Side-chain substitutions in a minibinder against a HicB domain-containing protein

The target is a HicB domain-containing protein from Companilactobacillus, or possibly one domain of it. Its binding site combines a patch of strands, the neighbouring loops and a helical edge.

Target sequence: MAEKKFLLRLDEELYQKVAEKAEADNRSVNKYIVHLLQQNTKETTFENRQFVGQTIKGSEILTDSGLVSVSGIYYRYIIADSTPVDPTGLYTILGATGNILTLQLIK

Starting binder, 79 residues: PSEEERREIIREFERELAERLRIYAEGFGIQYEAFKKLSKKMGEAEAMAEYAKLVSRIIEFMIAEIKWLIEEYAERLNQ

Folding the sequences together gives this model.
Amino acid sequence: MAEKKFLLRLDEELYQKVAEKAEADNRSVNKYIVHLLQQNTKETTFENRQFVGQTIKGSEILTDSGLVSVSGIYYRYIIADSTPVDPTGLYTILGATGNILTLQLIK
Amino acid sequence: PSEEERREIIREFERELAERLRIYAEGFGIQYEAFKKLSKKMGEAEAMAEYAKLVSRIIEFMIAEIKWLIEEYAERLNQ
């Protein structure tokens, strides 16, 4: 595989923060930076999809089966404040654990 | 990395891989339950086509995630 090399300049304070995190991860600074770049350019996976900021119509929550559809994929859900699902409401996704989404009504 | 560090890296990989596979297996079961409900409301052929698209997307995500996981741990072993 071809590699491209370039010079990266960081201010000292930022470099020290990155170096501390890299050491905590048992990585060189270079590998840690590459890791961060890979995470931010990699396509989302089933479990690691970024859900924050997405909204869901209450009508898309299938209360009879306990499922919700997001981009055509079905997940289990919980309602963060434990209120009944409002079919006319709008929900935001606060987060996900495995196949369970945490939803919050935003109206 | 030391011999002990390499063994720990491998154990971490095995635990993460098993957990990811378990989650995907559960996710496929969830999609199958959704497919059964769709087939009752639409024609079976139409429901099967939608299910196939859904499963194909999930498999693509799964392959990408597993490849990423393998690459991550292989890199740690080679440091």

All structures and binding changes described here are computational predictions, not experimental observations.

The binder lays two helices across the site. The first covers the target's Tyr74 and the loop at Gly98 and Asn99, while the second runs past the target's Ile73, Phe46 and Glu47. Each candidate is compared with the template, meaning the best design so far, which at first is the starting binder.

Changing the binder's glutamine 31 to methionine is predicted to diminish binding greatly. Gln31, in the first helix, rests against the target's Tyr74 and hydrogen bonds to its backbone. Methionine has a similar reach but no amide to make that bond, which may be why this candidate has no reliably modelled position on the target.

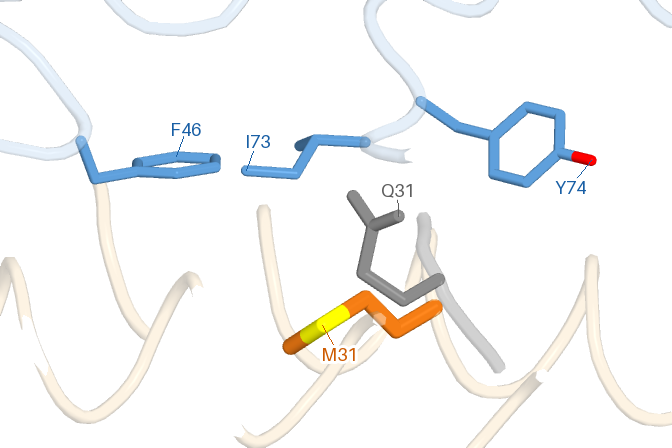
Glutamine 31 to methionine, overlaid on the template's pose, with the old side chain gray, the new one orange and the target's Phe46, Ile73 and Tyr74 blue. Dashes in these pictures mark polar contacts in a single prediction; the discussion ignores those that don't recur across predictions.

With isoleucine 23 changed to histidine, the modelled interface deteriorates. Ile23, also in the first helix, lies against the target's Gly98 and has a backbone hydrogen bond with Asn99. The new arrangement is uncertain, but a polar ring plausibly fits the exposed backbone of a glycine less well than an aliphatic side chain does.

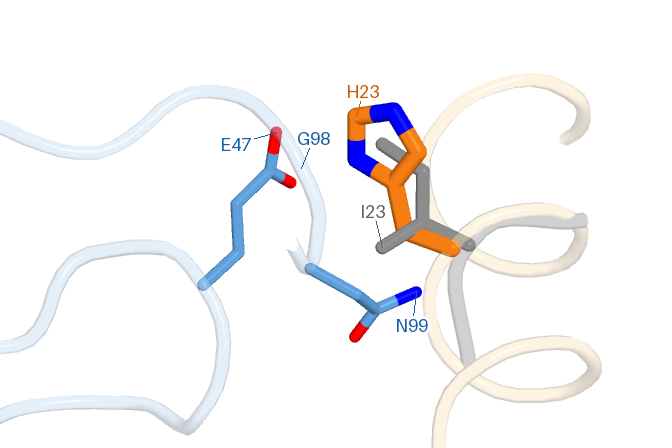
Isoleucine 23 to histidine, overlaid on the template's pose, with the target's Glu47, Gly98 and Asn99.

Arginine 20 to histidine is predicted to be harmless but no help, so the template stays. This first-helix position loses its salt bridge to the target's Glu47, and the binder shifts. Its Glu33 gains a salt bridge to the target's Arg76 and its Glu65 moves away from Glu47, while some packing on Ile73 and Tyr74 goes. These changes may offset one another.

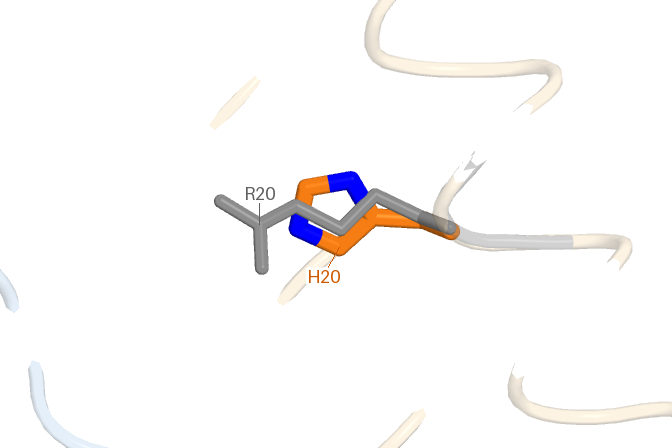
Arginine 20 to histidine, with the template overlaid on the new pose and no target residue close enough to draw.

The candidate that takes isoleucine 23 to glutamine comes out behind in the prediction. It cannot be placed with confidence, so what becomes of the contact with the target's Gly98 is unknown. Since a flexible amide and a polar ring both fall short, this spot probably prefers a hydrophobic side chain.

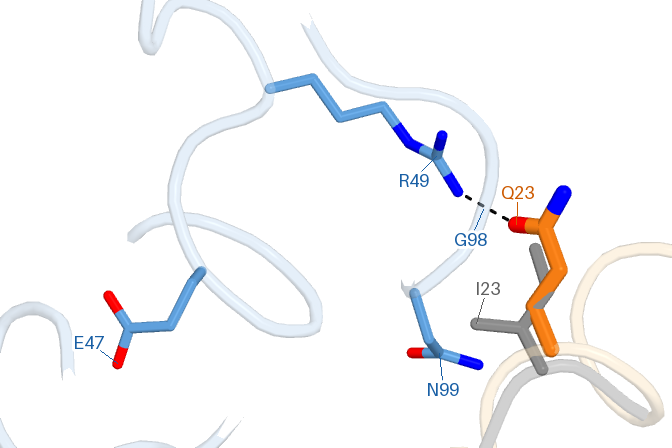
Isoleucine 23 to glutamine, with the target's Glu47, Arg49, Gly98 and Asn99.

Isoleucine 30 to leucine underperforms in silico. From the first helix, Ile30 nestles among the target's Leu67, Tyr74, Arg76 and Asn99, whereas the leucine version yields no dependable complex. Leucine has the same size and a similar hydrophobicity but branches one carbon farther out, which suggests that exact shape matters here.

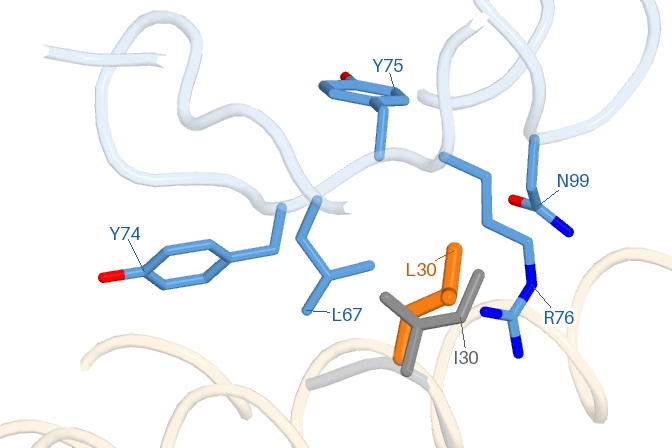
Isoleucine 30 to leucine, overlaid on the template's pose, with the target's Leu67, Tyr74, Tyr75, Arg76 and Asn99.

Switching glutamine 79 to histidine leaves predicted binding about level. This is the binder's terminal residue, and neither side chain keeps a contact with the target. The pose shifts and the binder's Leu54 leaves the target's Tyr74, at no evident cost.

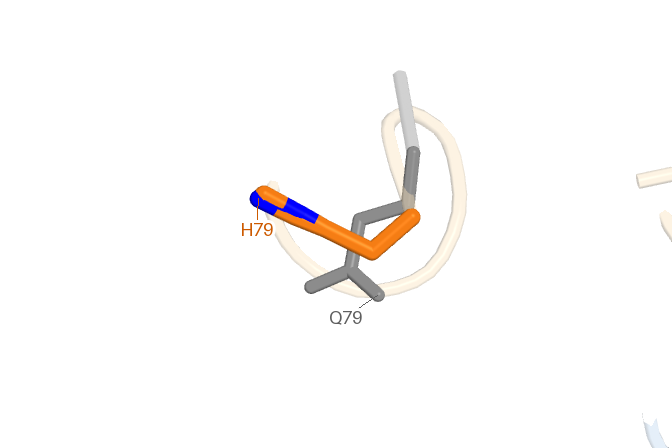
Glutamine 79 to histidine, with the template overlaid on the new pose and no target residue close enough to draw.

Glycine 27 to isoleucine is predicted to be harmful. Gly27 only grazes the target's Asn99, but it lies between Ile23 and Ile30 on the contact face of the first helix. A bulky side chain could keep that helix from approaching closely, although the candidate's placement is too uncertain to confirm a clash.

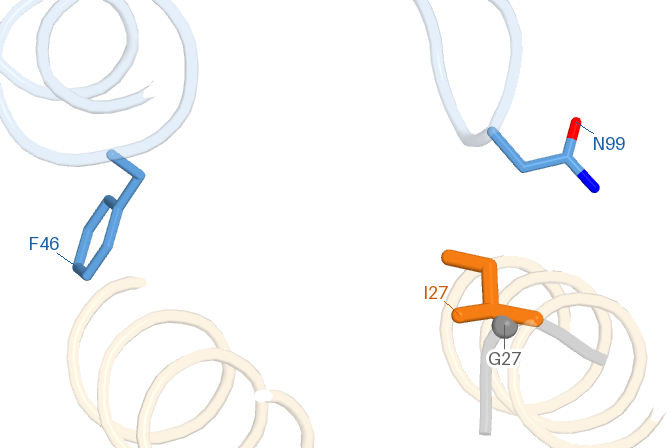
Glycine 27 to isoleucine, with the target's Phe46 and Asn99.

When arginine 20 goes to methionine, the candidate roughly ties with the template in silico. The salt bridge to the target's Glu47 disappears and Met20 finds no lasting partner, while the binder's Leu38 takes over from Leu54 against the target's Tyr74. Together with the histidine result, this suggests that the bridge is dispensable.

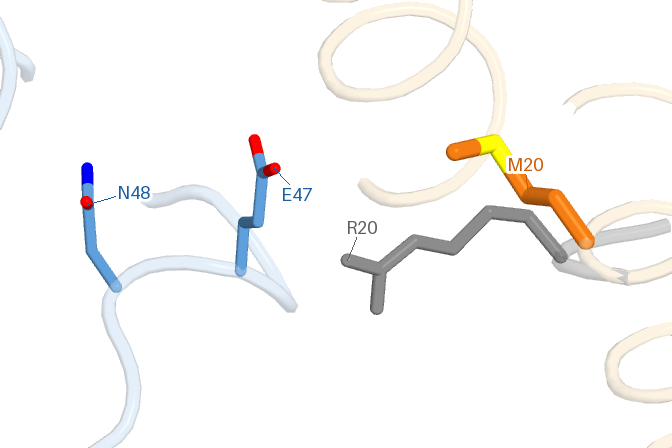
Arginine 20 to methionine, with the target's Glu47 and Asn48.

Shortening glutamate 26 to aspartate makes little difference to the prediction. Glu26, in the first helix, merely brushes the target's Asn99, whereas Asp26 hydrogen bonds to it and forms a salt bridge with Arg76. Meanwhile the binder's Trp68 parts from the target's Lys42. New polar contacts must repay the cost of shedding water, so their net value may be small.

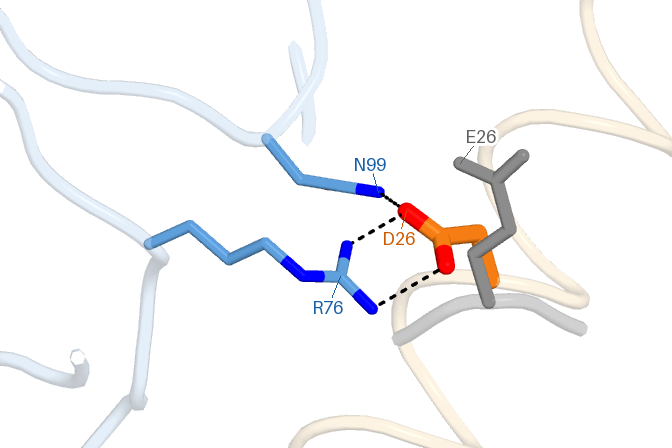
Glutamate 26 to aspartate, with the target's Arg76 and Asn99.

Glutamine 79 to leucine is predicted to be neutral. The terminus still has no steady hold on the target. In a shifted pose, the binder's Glu65 settles against the target's Phe46 and its Arg57 comes off Ile73. Position 79 appears to matter little, and the starting binder remains the template.

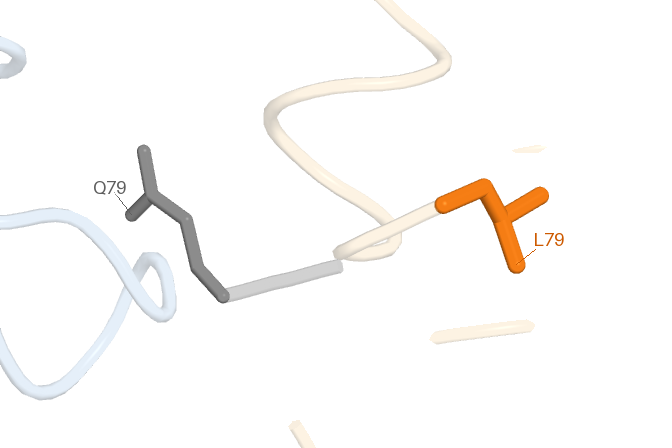
Glutamine 79 to leucine, with the template overlaid on the new pose and no target residue close enough to draw.

The candidate changing lysine 37 to glutamate comes out ahead in the prediction and becomes the template. Either side chain, late in the first helix, only skims the target's Ser65, so direct contact does not explain the gain. Elsewhere the binder's Glu33 gains a salt bridge to the target's Arg76, while Ile30 loses its packing on the target's Leu67, and Leu54 and Ile58 lose theirs on Ile73. One possibility is that Lys37, a helical turn from Glu33, competes with Arg76 for that carboxylate.

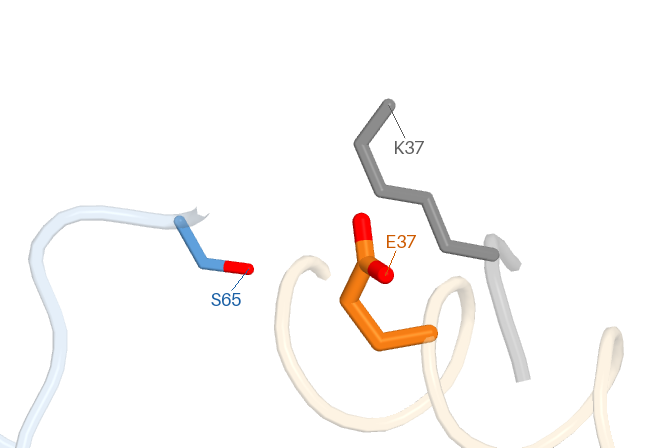
Lysine 37 to glutamate, with the earlier binder overlaid on the new pose beside the target's Ser65.

On the template carrying Glu37, glutamate 72 to histidine has no appreciable predicted effect. Neither residue, near the end of the second helix, keeps a contact with the target in this comparison, which fits the unchanged result. Glu72 stays.

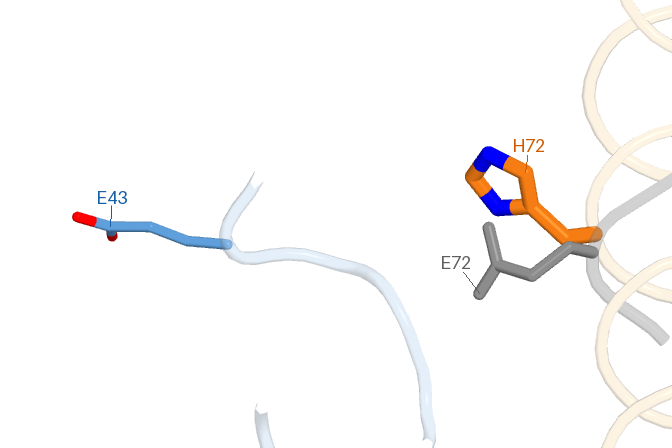
Glutamate 72 to histidine, with the target's Glu43.

Glutamine 31 to arginine makes the modelled interface deteriorate sharply. Gln31 reaches the backbone of the target's Tyr74, but no trustworthy arrangement emerges for arginine. Although arginine can donate hydrogen bonds, it is longer and charged, and probably cannot reproduce the amide's geometry against the strand.

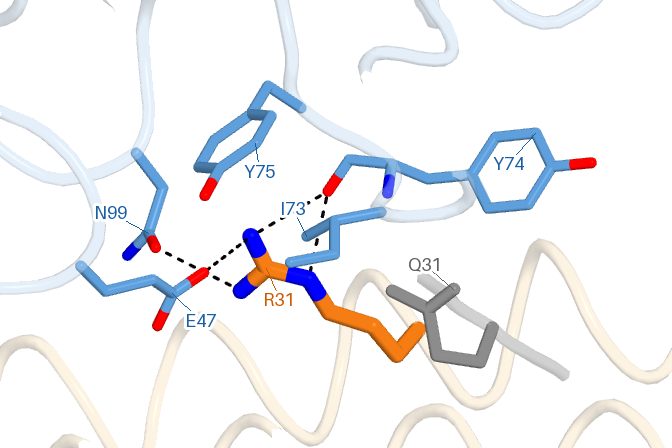
Glutamine 31 to arginine, with the target's Glu47, Ile73, Tyr74, Tyr75 and Asn99.

Taking tryptophan 68 to methionine is predicted to be harmless, without displacing the template. Trp68, in the second helix, leans on the target's Phe46 and Arg49 in this template, and Met68 holds neither contact. As the binder shifts, its Leu38 meets the target's Tyr74 and its Leu54 meets Ile73, which may compensate for the missing ring.

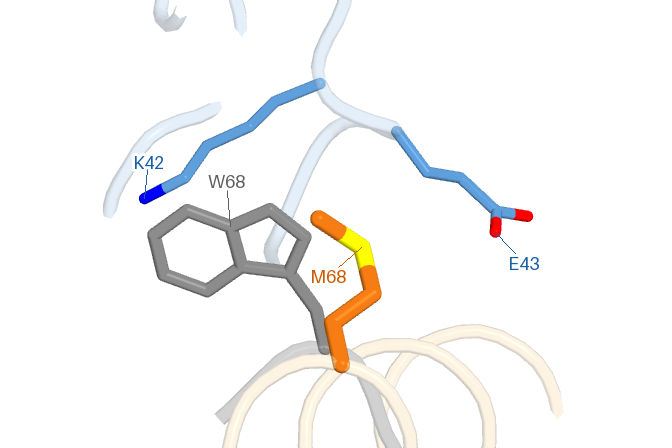
Tryptophan 68 to methionine, with the template overlaid on the new pose near the target's Lys42 and Glu43.

Arginine 57 to lysine comes out about even in the prediction and is not kept. From the second helix, Arg57 lies along the target's Gly72 and Ile73. Lysine keeps the Ile73 contact and hydrogen bonds to the backbone of Ser71, and a shift returns the binder's Ile58 to Ile73. Either long, positively charged side chain seems adequate.

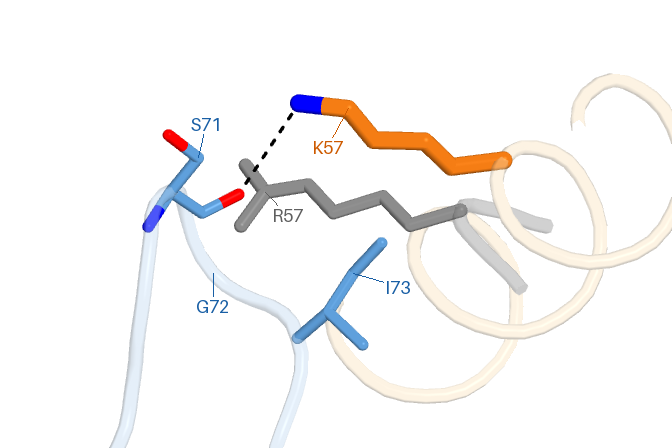
Arginine 57 to lysine, with the target's Ser71, Gly72 and Ile73.

Glutamine 31 to methionine, this time alongside Glu37, falls far behind in the prediction. Again the complex cannot be modelled with confidence. The likely cause is the same, since a thioether cannot stand in for the amide that bonds to the backbone of the target's Tyr74.

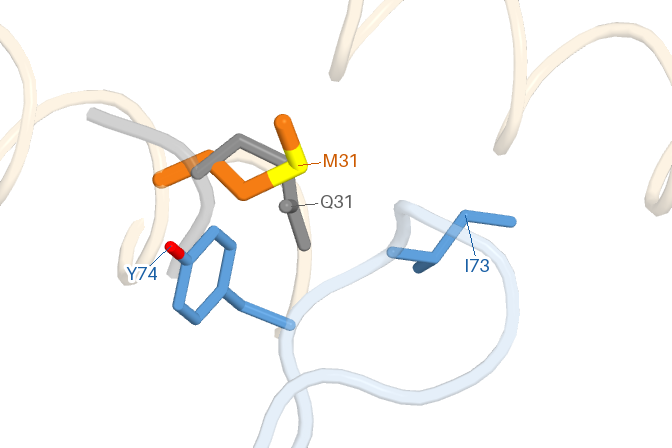
Glutamine 31 to methionine, overlaid on the template's pose, with the target's Ile73 and Tyr74.

Changing glutamate 65 to methionine is predicted to boost binding greatly, and this candidate becomes the template. Glu65, in the second helix, touches the target's Phe46 but holds its negative charge close to the target's Glu47. Methionine keeps the contact with the aromatic ring and carries no charge. Relief of repulsion is a likely source of the gain.

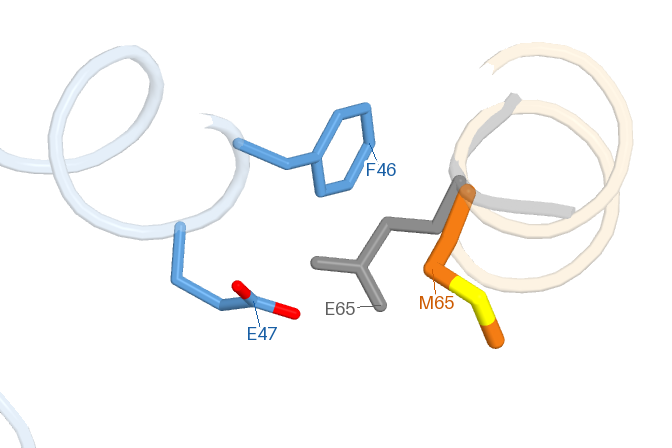
Glutamate 65 to methionine, with the earlier binder overlaid on the new pose beside the target's Phe46 and Glu47.

With leucine 54 changed to serine, the modelled interface improves, and Ser54 joins Glu37 and Met65 in the template. Both residues sit against the target's Tyr74 from the second helix, so the differences lie elsewhere. The binder's Ile30 now reaches the target's Tyr75 and its Glu37 reaches Leu62 and Asp64, while its Arg57 loses a hydrogen bond to the backbone of Gly72. The smaller side chain may let the first helix seat more closely.

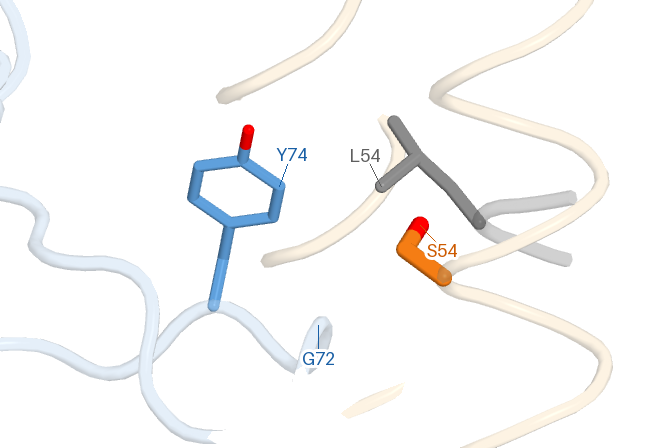
Leucine 54 to serine, with the target's Gly72 and Tyr74.

Methionine 65 to serine performs about as well as the template in silico, so methionine stays. Ser65 still touches the target's Phe46 and adds a hydrogen bond to Glu47, while the binder's Arg20 loses its salt bridge to that same glutamate. That a small polar residue can match methionine suggests the earlier gain comes mainly from removing the negative charge, with little need for hydrophobic bulk.

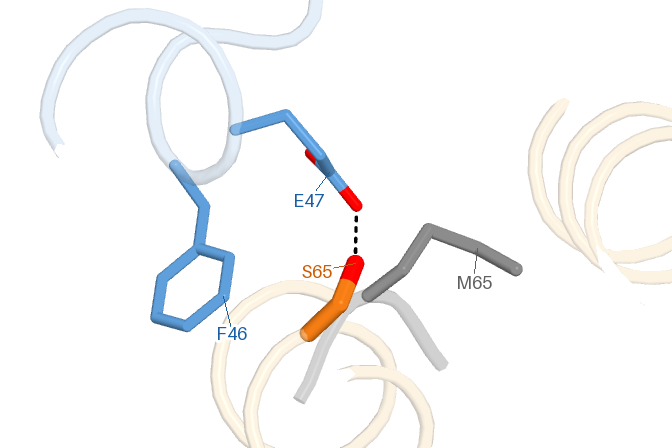
Methionine 65 to serine, with the target's Phe46 and Glu47.

The best design of the series combines lysine 37 to glutamate, leucine 54 to serine and glutamate 65 to methionine. It comes out far ahead of the starting binder in the prediction, with a confidently modelled interface.

Its sequence: PSEEERREIIREFERELAERLRIYAEGFGIQYEAFKELSKKMGEAEAMAEYAKSVSRIIEFMIAMIKWLIEEYAERLNQ

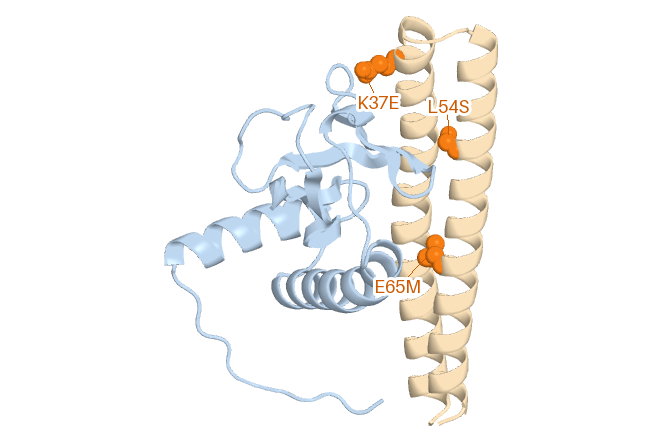
The whole final complex, with the target pale blue, the binder pale orange and the side chains that differ from the start as orange spheres.

Against this target, the predictions favor a close fit around the strand bearing Ile73 and Tyr74 and the loop at Gly98 and Asn99. On the binder, that means an amide at Gln31 for the backbone hydrogen bond, the particular branching of Ile30, a hydrophobic Ile23 and probably very little bulk at position 27. In the final model, Ala34, Leu38, Glu50 and a small Ser54 surround the target's Tyr74, while Arg57, Ile58 and Phe61 cover its Ile73.

Around that core, the predictions favor an uncharged residue at binder position 65, either methionine or serine, beside the target's Phe46 and Glu47. They also prefer glutamate to lysine at position 37, where it ends up hydrogen bonded to the target's Ser65 despite the nearby Asp64. Binder positions 20, 26, 57, 68, 72 and 79 tolerate the substitutions tried. What the predictions advise against is a negative charge at position 65, methionine or arginine in place of Gln31, a polar residue at position 23, a bulky one at position 27, and even so modest a change as leucine at position 30.